# Nanobody substitutions against a STAS-like domain

A phenylalanine one residue from the end of the chain is the most distinctive feature of this site, offering the nanobody a large aromatic ring to pack against. The target is a STAS-like domain-containing protein from Bacteroidota, and the sequence used may be a single domain of it.

Target sequence: MILNISTVINQSNAISHSDGLRLYDYVITNLKGKDFILSFGGINRVSTAFLNASIGKLFVDGYFSESFIDKTSTKEIILKKIESVISNAKNPDIYNQAVNDAQQFC

Starting nanobody: QVQLQESGGGLVQAGGSLTLSCAVSGLTFSNNDMGWFRQAPGKEREFVAAISSLLGTTYYTDSVKGRFTISRDNAKNTVFLQMNSLKPEDTAVYYCAALVAVRDSDTGKIKKVVYWGQGTQVTVSS

The two are predicted to dock like this:
């Protein structure tokens, strides 16, 4: 399913920390264990405070990955901010570690 | 069923170039980070390059920076590795990898899964 962030926070500017917690709480309460795609369609601006409280917290708690973002509806400037917030310094060592820790299929 | 198929390997003289391709099926290709790894005789498989799904950001191991370029074509479900200025030390079997985030339906937690290709041999003669 597609979850529209603008609908969850009832506005087009995703700025405040409290709106970020509203999105986090909505996901944990209603979508835990379900497949969903986050859409920033209808979002004009995002802040680091919002992203840390929402997407950042979901990543840290292990409930979300950037592969579940609808890139077709999301402005590039927003994608850059998302990558910055969830950036765990993706580098050769992280890819080696991810492969060593992952379930392997041939 | 997920399949990754490499092609483009072969024998090349030092200083030469090769382009590897990896065709991917059975995945939503545009959602996954893609990578190339290699395994030289008597060595463990090592990371070569990756390209992110979110913004197409590229990452390289130090020994290939400036010589290798990873790219992807989401319309063709294909990832590429352009290898220039090849050295005998680049001799290895090259593996394509798809790095997939999967939600555990029981816990809701994300787990990482890697799908591998069969590998393609690259041999660089002196």
């Amino acid at each position: 399913m597609i979850l529209n962030i603008s609908t969850v926070i009832n506005q087009s500017n995703a700025i405040s920390h409290s709106d970020g917690l509203r999105l986090y709480d909505y996901v944990i309460t209603n979508l835990k264990g379900k497949d969903f795609i986050l859409s920033f369609g209808g979002i004009n601006r995002v802040s680091t405070a919002f992203l840390n409280a929402s997407i950042g917290k979901l990543f840290v708690d292990g409930y979300f990955s950037e592969s579940f973002i609808d890139k077709t509806s999301t402005k590039e400037i927003i994608l850059k901010k998302i990558e910055s917030v969830i950036s765990n310094a993706k580098n050769p060592d992280i890819y080696n570690q991810a492969v060593n820790d992952a379930q392997q299929f041939c | 069923q997920v399949q990754l198929q490499e092609s483009g390997g072969g024998l090349v003289q030092a200083g030469g170039s090769l382009t590897l391709s990896c065709a991917v099926s059975g995945l939503t290709f545009s959602n996954n980070d893609m990578g190339w790894f290699r395994q030289a005789p008597g060595k463990e498989r090592e990371f070569v390059a990756a390209i992110s799904s979110l913004l197409g950001t590229t990452y390289y191991t130090d020994s290939v920076k400036g010589r290798f370029t990873i790219s992807r074509d989401n319309a063709k479900n294909t990832v590429f590795l352009q290898m220039n200025s090849l050295k005998p030390e680049d001799t290895a079997v090259y593996y394509c990898a798809a790095l997939v985030a999967v939600r555990d339906s029981d816990t809701g937690k994300i787990k990482k899964v890697v799908y591998w290709g069969q590998g393609t041999q690259v041999t660089v003669s002196s």

All structures here are computed, and every verdict on binding is a prediction drawn from a modeled interface, with nothing measured. Residues are numbered sequentially along each chain, without an antibody numbering scheme.

At the start, the binder's CDR2 lies against the target helix carrying Leu79 and Glu83. CDR3 reaches the target loop around Gly62 and, with several framework residues, the C-terminal stretch from Tyr95 to Phe105. Each variant makes substitutions in the running best, which is initially the starting nanobody.

## 1. I110L

Ile110 in CDR3 shares a backbone hydrogen bond with target Gly62 and packs against Gly62, Tyr63, Phe64 and Phe68. With leucine the design ranks about the same, and the running best stands. Leu110 keeps the bond and the aromatic neighbors, so this patch seems to accept either aliphatic shape.

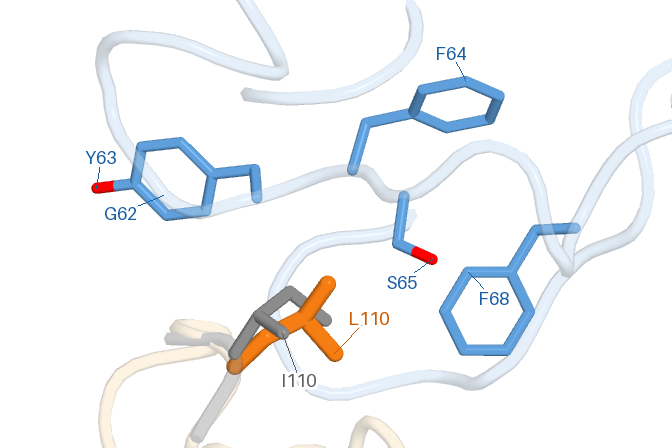
I110L, with the old side chain in gray, the new one in orange, and target Gly62, Tyr63, Phe64, Ser65 and Phe68 in blue. Dashes in these pictures mark polar contacts in a single prediction; some don't hold up in repeat predictions, and the text doesn't count them.

## 2. N31Q/V113F

Asn31 in CDR1 grazes target Ser67 and Lys71, while Val113 in CDR3 rests on target Phe105. Predicted binding is essentially unchanged, and neither substitution is kept. Gln31 stays peripheral, and Phe113 adds packing against target Gln103 to no evident benefit.

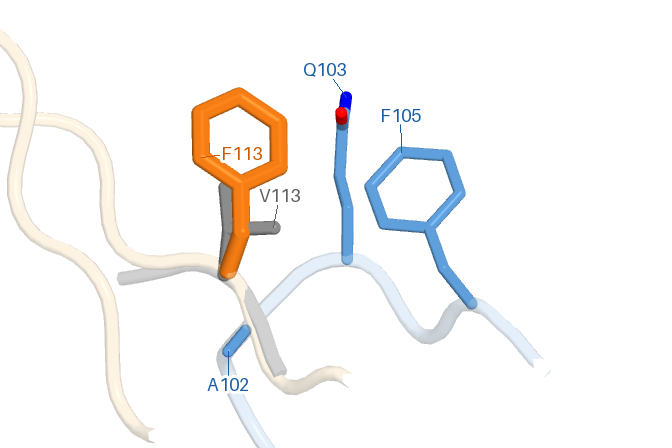
V113F beside target Ala102, Gln103 and Phe105.

## 3. N31T/G108S

Binder Asn31 sits at the rim, and Gly108 in CDR3 only brushes target Gly33, Gly62 and Tyr63. The pair ranks worse and is dropped. Thr31 packs against target Ser67, but binder Tyr59 loses target Lys90 and Tyr95. Replacing a flexible glycine may strain CDR3, though the two substitutions cannot be separated.

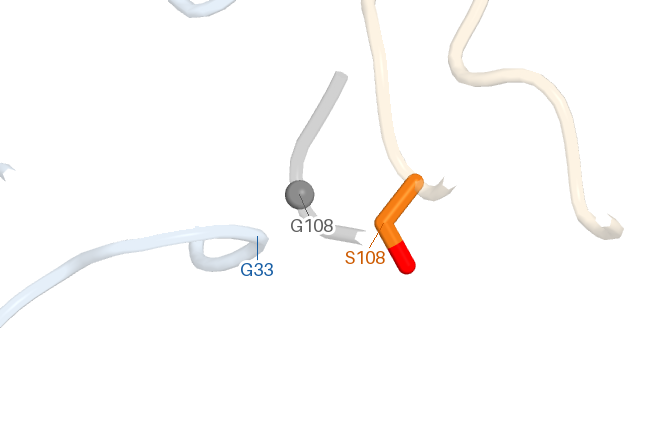
G108S near target Gly33.

## 4. L55V

Leu55 in CDR2 lies against Leu79, Lys80 and Glu83 on a target helix. Valine is predicted to bind better, and L55V enters the running best. It touches the same residues, so the contacts do not explain the gain. A shorter, beta-branched side chain may simply fit the helix surface with less strain.

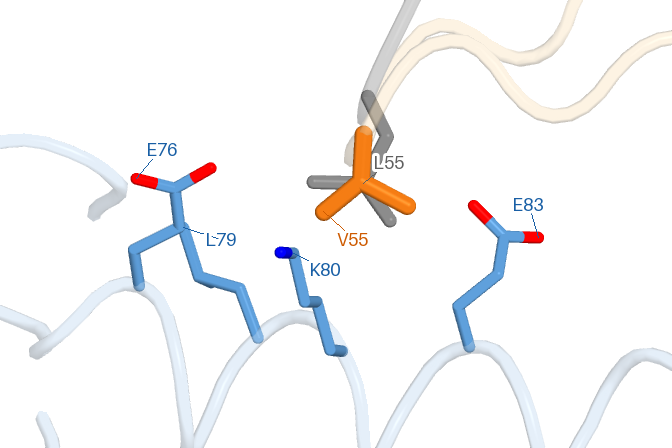
L55V against target Glu76, Leu79, Lys80 and Glu83.

## 5. K112Y

In the running best, Lys112 of CDR3 scarcely reaches target Ser65. The variant ranks level and is set aside. Tyr112 finds target Ala98, but trading a charge for this modest packing appears to be an even exchange.

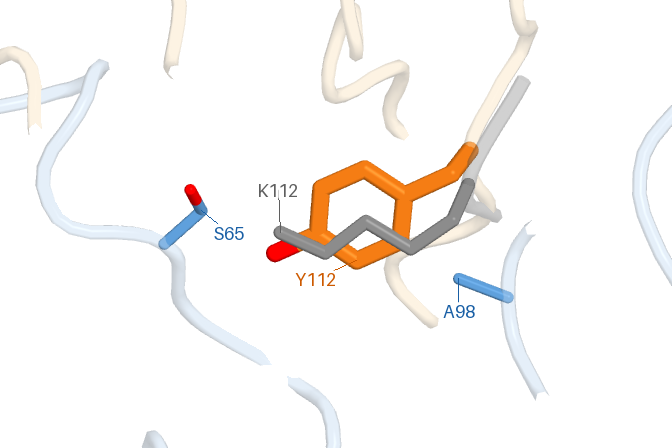
K112Y with target Ser65 and Ala98.

## 6. I110H

Binder Ile110 sits among target Tyr63, Phe64 and Phe68, its backbone bonded to Gly62. Histidine is expected to hurt, so isoleucine stays. His110 keeps the bond and the aromatic contacts, while binder Arg103 loses its hydrogen bond to the target Tyr63 backbone. A polar imidazole probably suits this hydrophobic patch less well than isoleucine or leucine.

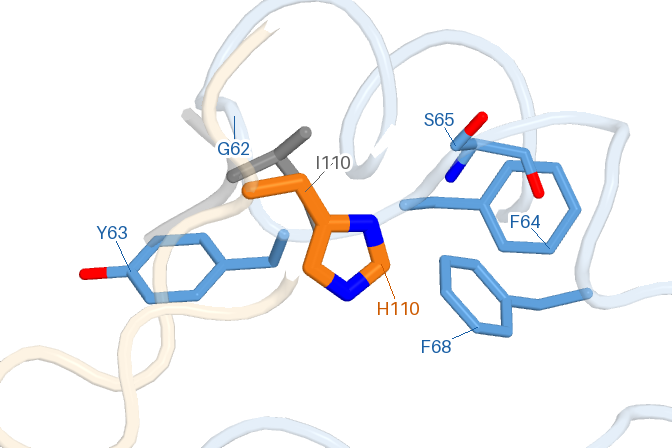
I110H among target Gly62, Tyr63, Phe64, Ser65 and Phe68.

## 7. S52N/R103S/I110F

Ser52 in CDR2 hydrogen-bonds to target Glu83. In CDR3, Arg103 bonds to the backbone of target Lys34 and Tyr63, and Ile110 occupies the aromatic patch. This variant ranks far worse and is discarded. It yields no reliable pose from which to read contacts. Disturbing three anchoring positions together is a plausible cause.

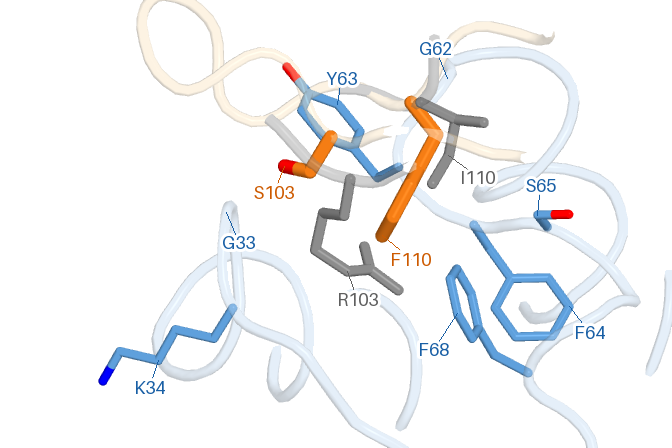
I110F and R103S with target Gly33, Lys34, Tyr63, Phe64 and Phe68.

## 8. N31D/R103L/K109T

Binder Asn31 is peripheral, whereas Arg103 bonds to the target backbone at Lys34 and Tyr63, and CDR3's Lys109 does so at Asp61. Predicted binding is worse, and nothing is kept. Asp31 meets target Ser67, Leu103 packs against target Gly33 and Lys34, and Thr109 against target Tyr63. The lost hydrogen bonds from the long basic side chains are a likely cost.

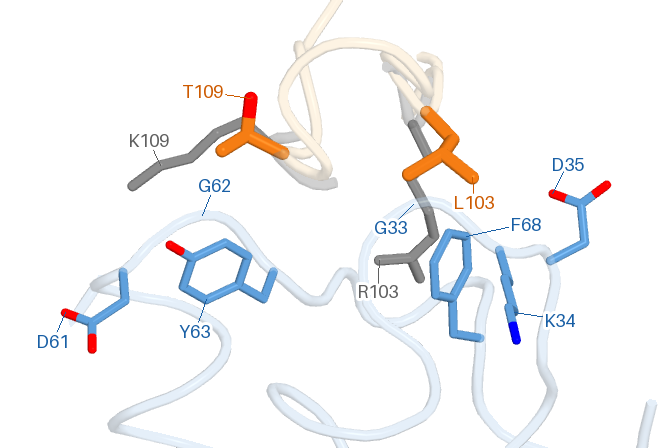
R103L and K109T near target Gly33, Lys34, Asp35, Asp61 and Tyr63.

## 9. V55I/Y59E

In CDR2, Val55 contacts target Leu79, Lys80 and Glu83, and Tyr59 leans on target Tyr95. Together the substitutions are expected to hurt, leaving the running best unchanged. Ile55 keeps valine's partners, but Glu59 hardly reaches target Tyr95, which also loses contacts with binder Asp33 and Leu99. Either the looser hold there or the extra bulk at 55 could be responsible.

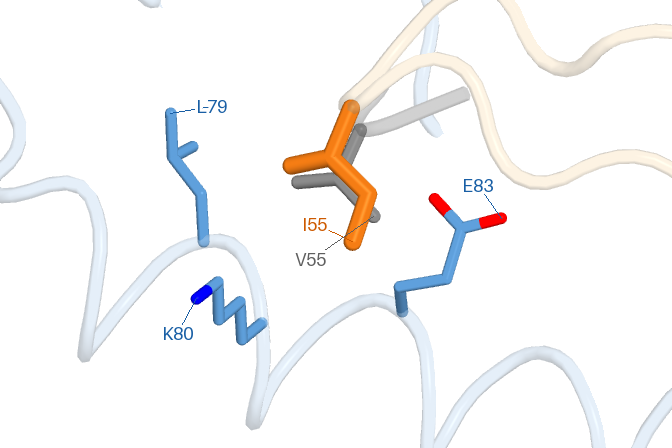
V55I against target Leu79, Lys80 and Glu83.

## 10. N31D

Binder Asn31 makes only glancing contact with target Ser67 and Lys71. Aspartate ranks about the same and is not adopted. Its contacts are equally faint, which suggests that the loss in variant 8 comes mainly from R103L, K109T or both.

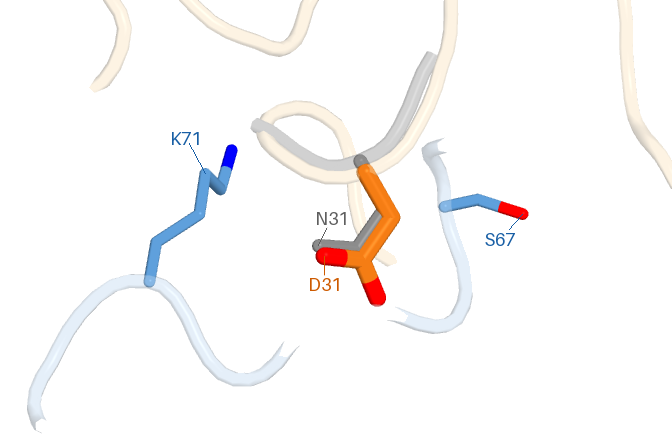
N31D beside target Ser67 and Lys71.

## 11. L99R/K112Y

Leu99 in CDR3 packs against target Tyr95, and binder Lys112 skims target Ser65. The ranking holds steady, so the running best stays, yet the pose shifts. Arg99 forms a salt bridge with target Glu66 and lies on Phe105, close to the like-charged Lys90. Tyr112 hydrogen-bonds to target Ser65. Binder Asp33 gives up its links to target Lys90 and Tyr95, so gains and losses may cancel.

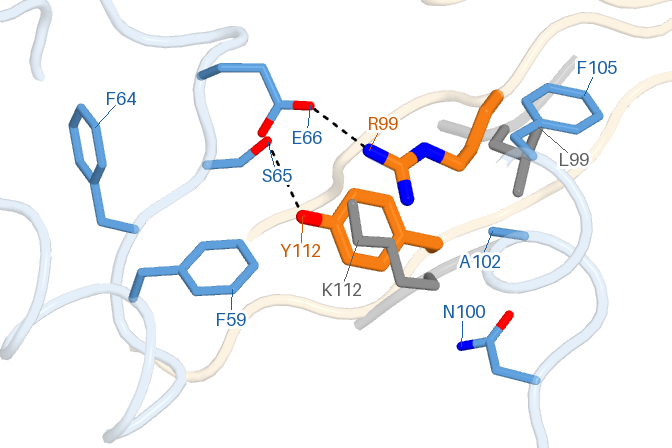
K112Y and L99R with target Phe59, Ser65, Glu66 and Phe105.

## 12. V55L/Y59W

Binder Val55 sits on the target helix at Leu79, Lys80 and Glu83, and Tyr59 on target Tyr95. The combination ranks worse and is dropped. Leu55 keeps the same partners, while Trp59 spreads over target Lys90, Pro92 and Tyr95. Undoing L55V could account for the loss by itself, so tryptophan's effect is unclear.

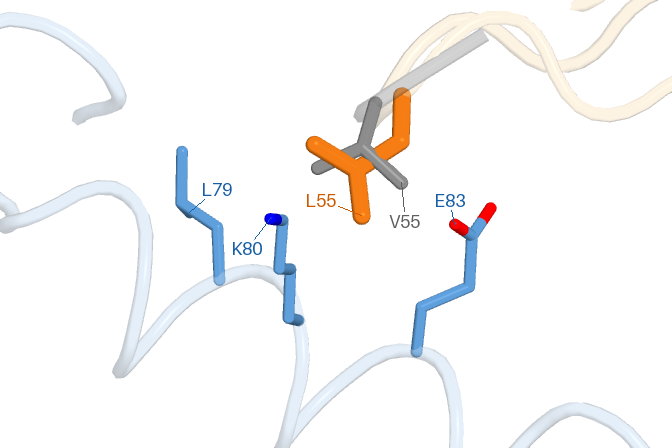
V55L against target Leu79, Lys80 and Glu83.

## 13. Y59Q/D104E

Binder Tyr59 rests on target Tyr95, and Asp104 in CDR3 just reaches target Gly33. The pair is expected neither to help nor to hurt and is not kept. Gln59 loses most of the packing, and Glu104 remains marginal. The ring at 59 therefore seems dispensable in this pose.

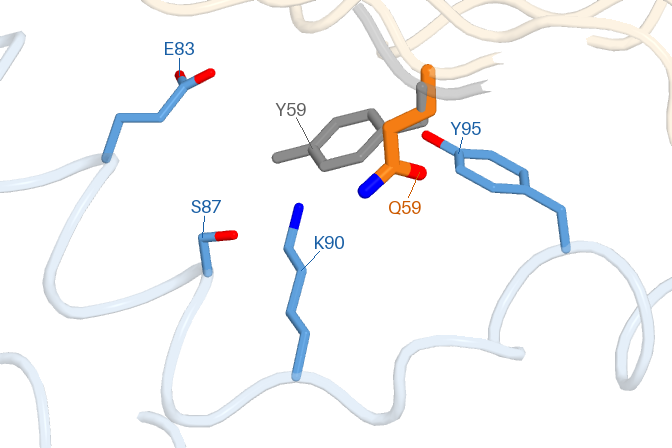
Y59Q with target Glu83, Ser87, Lys90 and Tyr95.

## 14. S52E/L54Q/L99V

Binder Ser52 bonds to target Glu83, and its CDR2 neighbor Leu54 nestles among target Ile69, Lys71, Leu79, Ile82 and Glu83. Binder Leu99 touches target Tyr95. The variant is predicted to bind far worse and is discarded. No trustworthy pose emerges. A carboxylate facing Glu83 and a polar amide in a largely hydrophobic pocket are both suspects, but neither is tested alone.

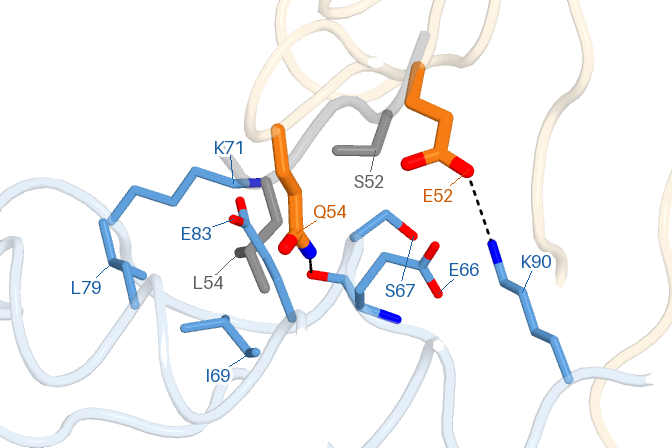
L54Q and S52E with target Ile69, Lys71, Leu79, Glu83 and Lys90.

## 15. S52L

The hydroxyl of binder Ser52 hydrogen-bonds to target Glu83. Leucine ranks worse, so serine remains. Leu52 packs against target Glu83 and Lys90, and the binder backbone at Leu54 and Thr57 picks up bonds to that glutamate. These apparently fail to make up for a small side chain that can donate to the carboxylate.

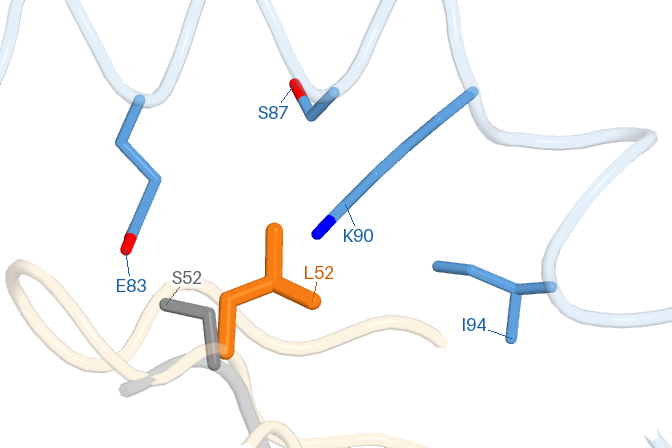
S52L beside target Glu83, Ser87, Lys90 and Ile94.

## 16. S53T/D104V/K109R

Ser53 in CDR2 bonds through its backbone to target Lys71. Binder Asp104 grazes target Gly33, and Lys109 bonds to the target Asp61 backbone. Predicted binding is much the same, and the set is not retained. Thr53 bonds to target Lys71 and touches Glu66, while Val104 stays at the edge. Arg109 preserves the Asp61 bond and adds one to target Tyr63, so either basic residue seems to serve.

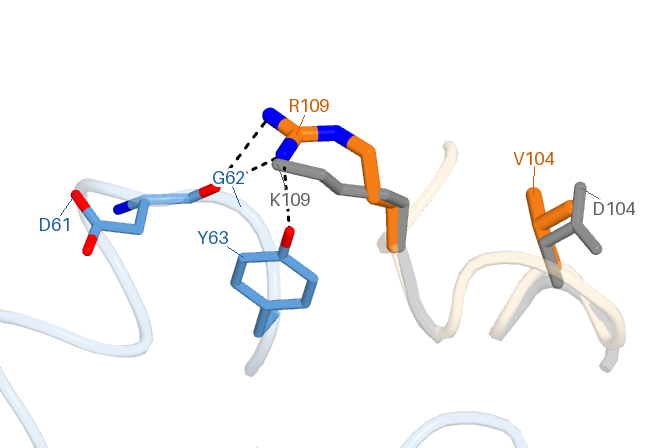
K109R and D104V with target Asp61, Gly62 and Tyr63.

## 17. L99R/I110L

Binder Leu99 contacts target Tyr95, and Ile110 fills the aromatic patch beside target Gly62. This variant ranks on a par with the running best, which stays. Leu110 keeps its backbone bond, and Arg99 packs against target Phe105 while bonding to the backbone of Gln104 and Phe105.

The pose shifts again: framework Phe37 moves from target Val99 to Phe105, and binder Asp33 loses target Lys90 and Tyr95. L99R, shared with variant 11, is the likely driver.

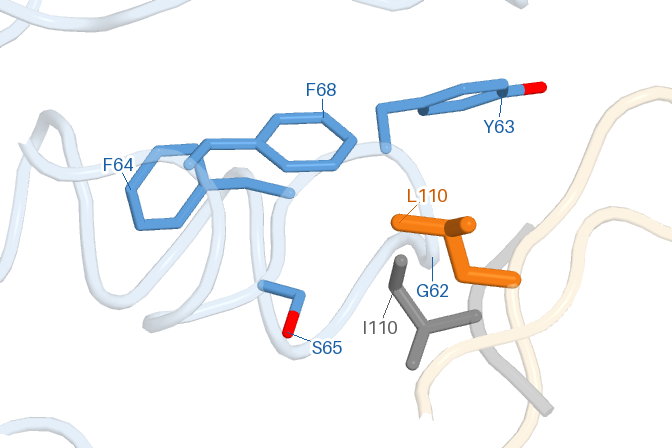
I110L with target Gly62, Tyr63, Phe64, Ser65 and Phe68.

## 18. S52T/L99R/I110L

Binder Ser52 bonds to target Glu83, Leu99 lies on target Tyr95, and Ile110 sits in the aromatic patch. The trio is expected to help, and all three substitutions enter the running best. The pose shifts much as in variant 17, with Arg99 on target Phe105 and Leu110 against target Phe64, Ser65 and Phe68.

Only S52T distinguishes the two variants, so it earns the credit in this background. Thr52 both bonds to and packs against target Glu83. Its methyl group probably adds contact without sacrificing the hydroxyl that leucine lacks.

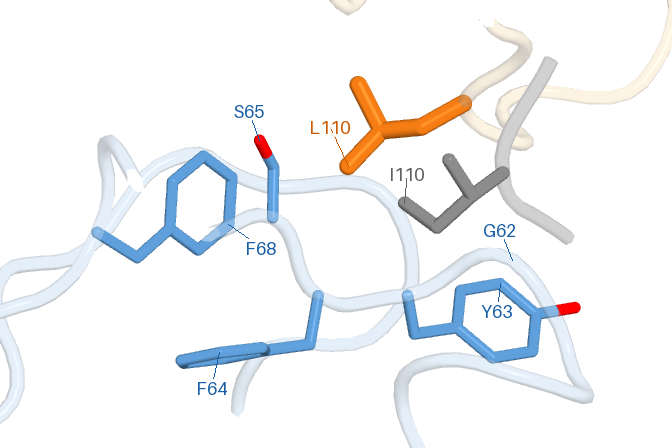
I110L, with the old binder laid onto the new pose, beside target Gly62, Tyr63, Phe64, Ser65 and Phe68.

## 19. R99K/K112Y

Binder Arg99 bonds to the target Gln104 backbone and rests on Phe105, while Lys112 now forms a salt bridge with target Glu66. The variant ranks better and becomes the running best. Lys99 bonds to the backbone of target Gln104 and Phe105 and keeps the ring contact, though it remains near target Lys90. Tyr112 hydrogen-bonds to target Glu66 and packs against Phe59.

K112Y brings no gain in variants 5 and 11, so any benefit from it presumably depends on these surroundings. The slimmer lysine at 99 could equally be responsible.

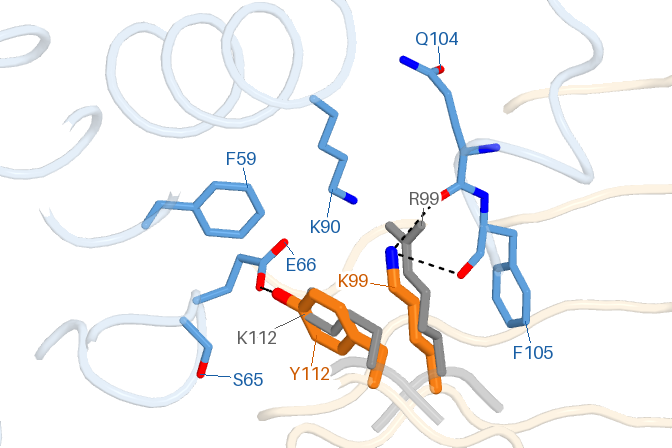
R99K and K112Y with target Phe59, Ser65, Glu66, Lys90, Gln104 and Phe105.

## The final design

The overall best is variant 19, which carries S52T/L55V/L99K/I110L/K112Y and is predicted to bind far better than the starting nanobody, with a confidently modeled interface.

Final sequence: QVQLQESGGGLVQAGGSLTLSCAVSGLTFSNNDMGWFRQAPGKEREFVAAITSLVGTTYYTDSVKGRFTISRDNAKNTVFLQMNSLKPEDTAVYYCAAKVAVRDSDTGKLKYVVYWGQGTQVTVSS

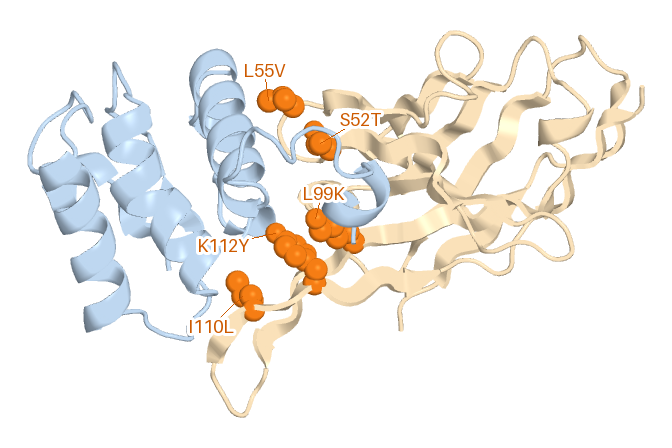
The whole final complex, with the target in pale blue, the binder in pale orange, and side chains that differ from the start as orange spheres.

## What this target wants from a binder

At the target helix bearing Leu79 and Glu83, the predictions favor compact CDR2 side chains: a hydroxyl at 52, preferably threonine, and valine at 55. Hydrophobic Leu54 is worth keeping, although it is never changed alone.

In CDR3, they favor isoleucine or leucine at 110 against target Tyr63, Phe64 and Phe68, and long basic side chains at 103 and 109, which can reach the target backbone. Lysine at 99 and tyrosine at 112 are favored as a pair, in a pose where binder Phe37, Ala97, Lys99 and Val114 gather around target Phe105.

The predictions disfavor leucine at 52, histidine at 110, and removing both basic side chains at 103 and 109. The steepest losses follow when Ser52 loses its hydroxyl alongside changes to other anchors. Rim positions such as 31 and 104 seem to offer little, and added contact alone is no assurance of better predicted binding.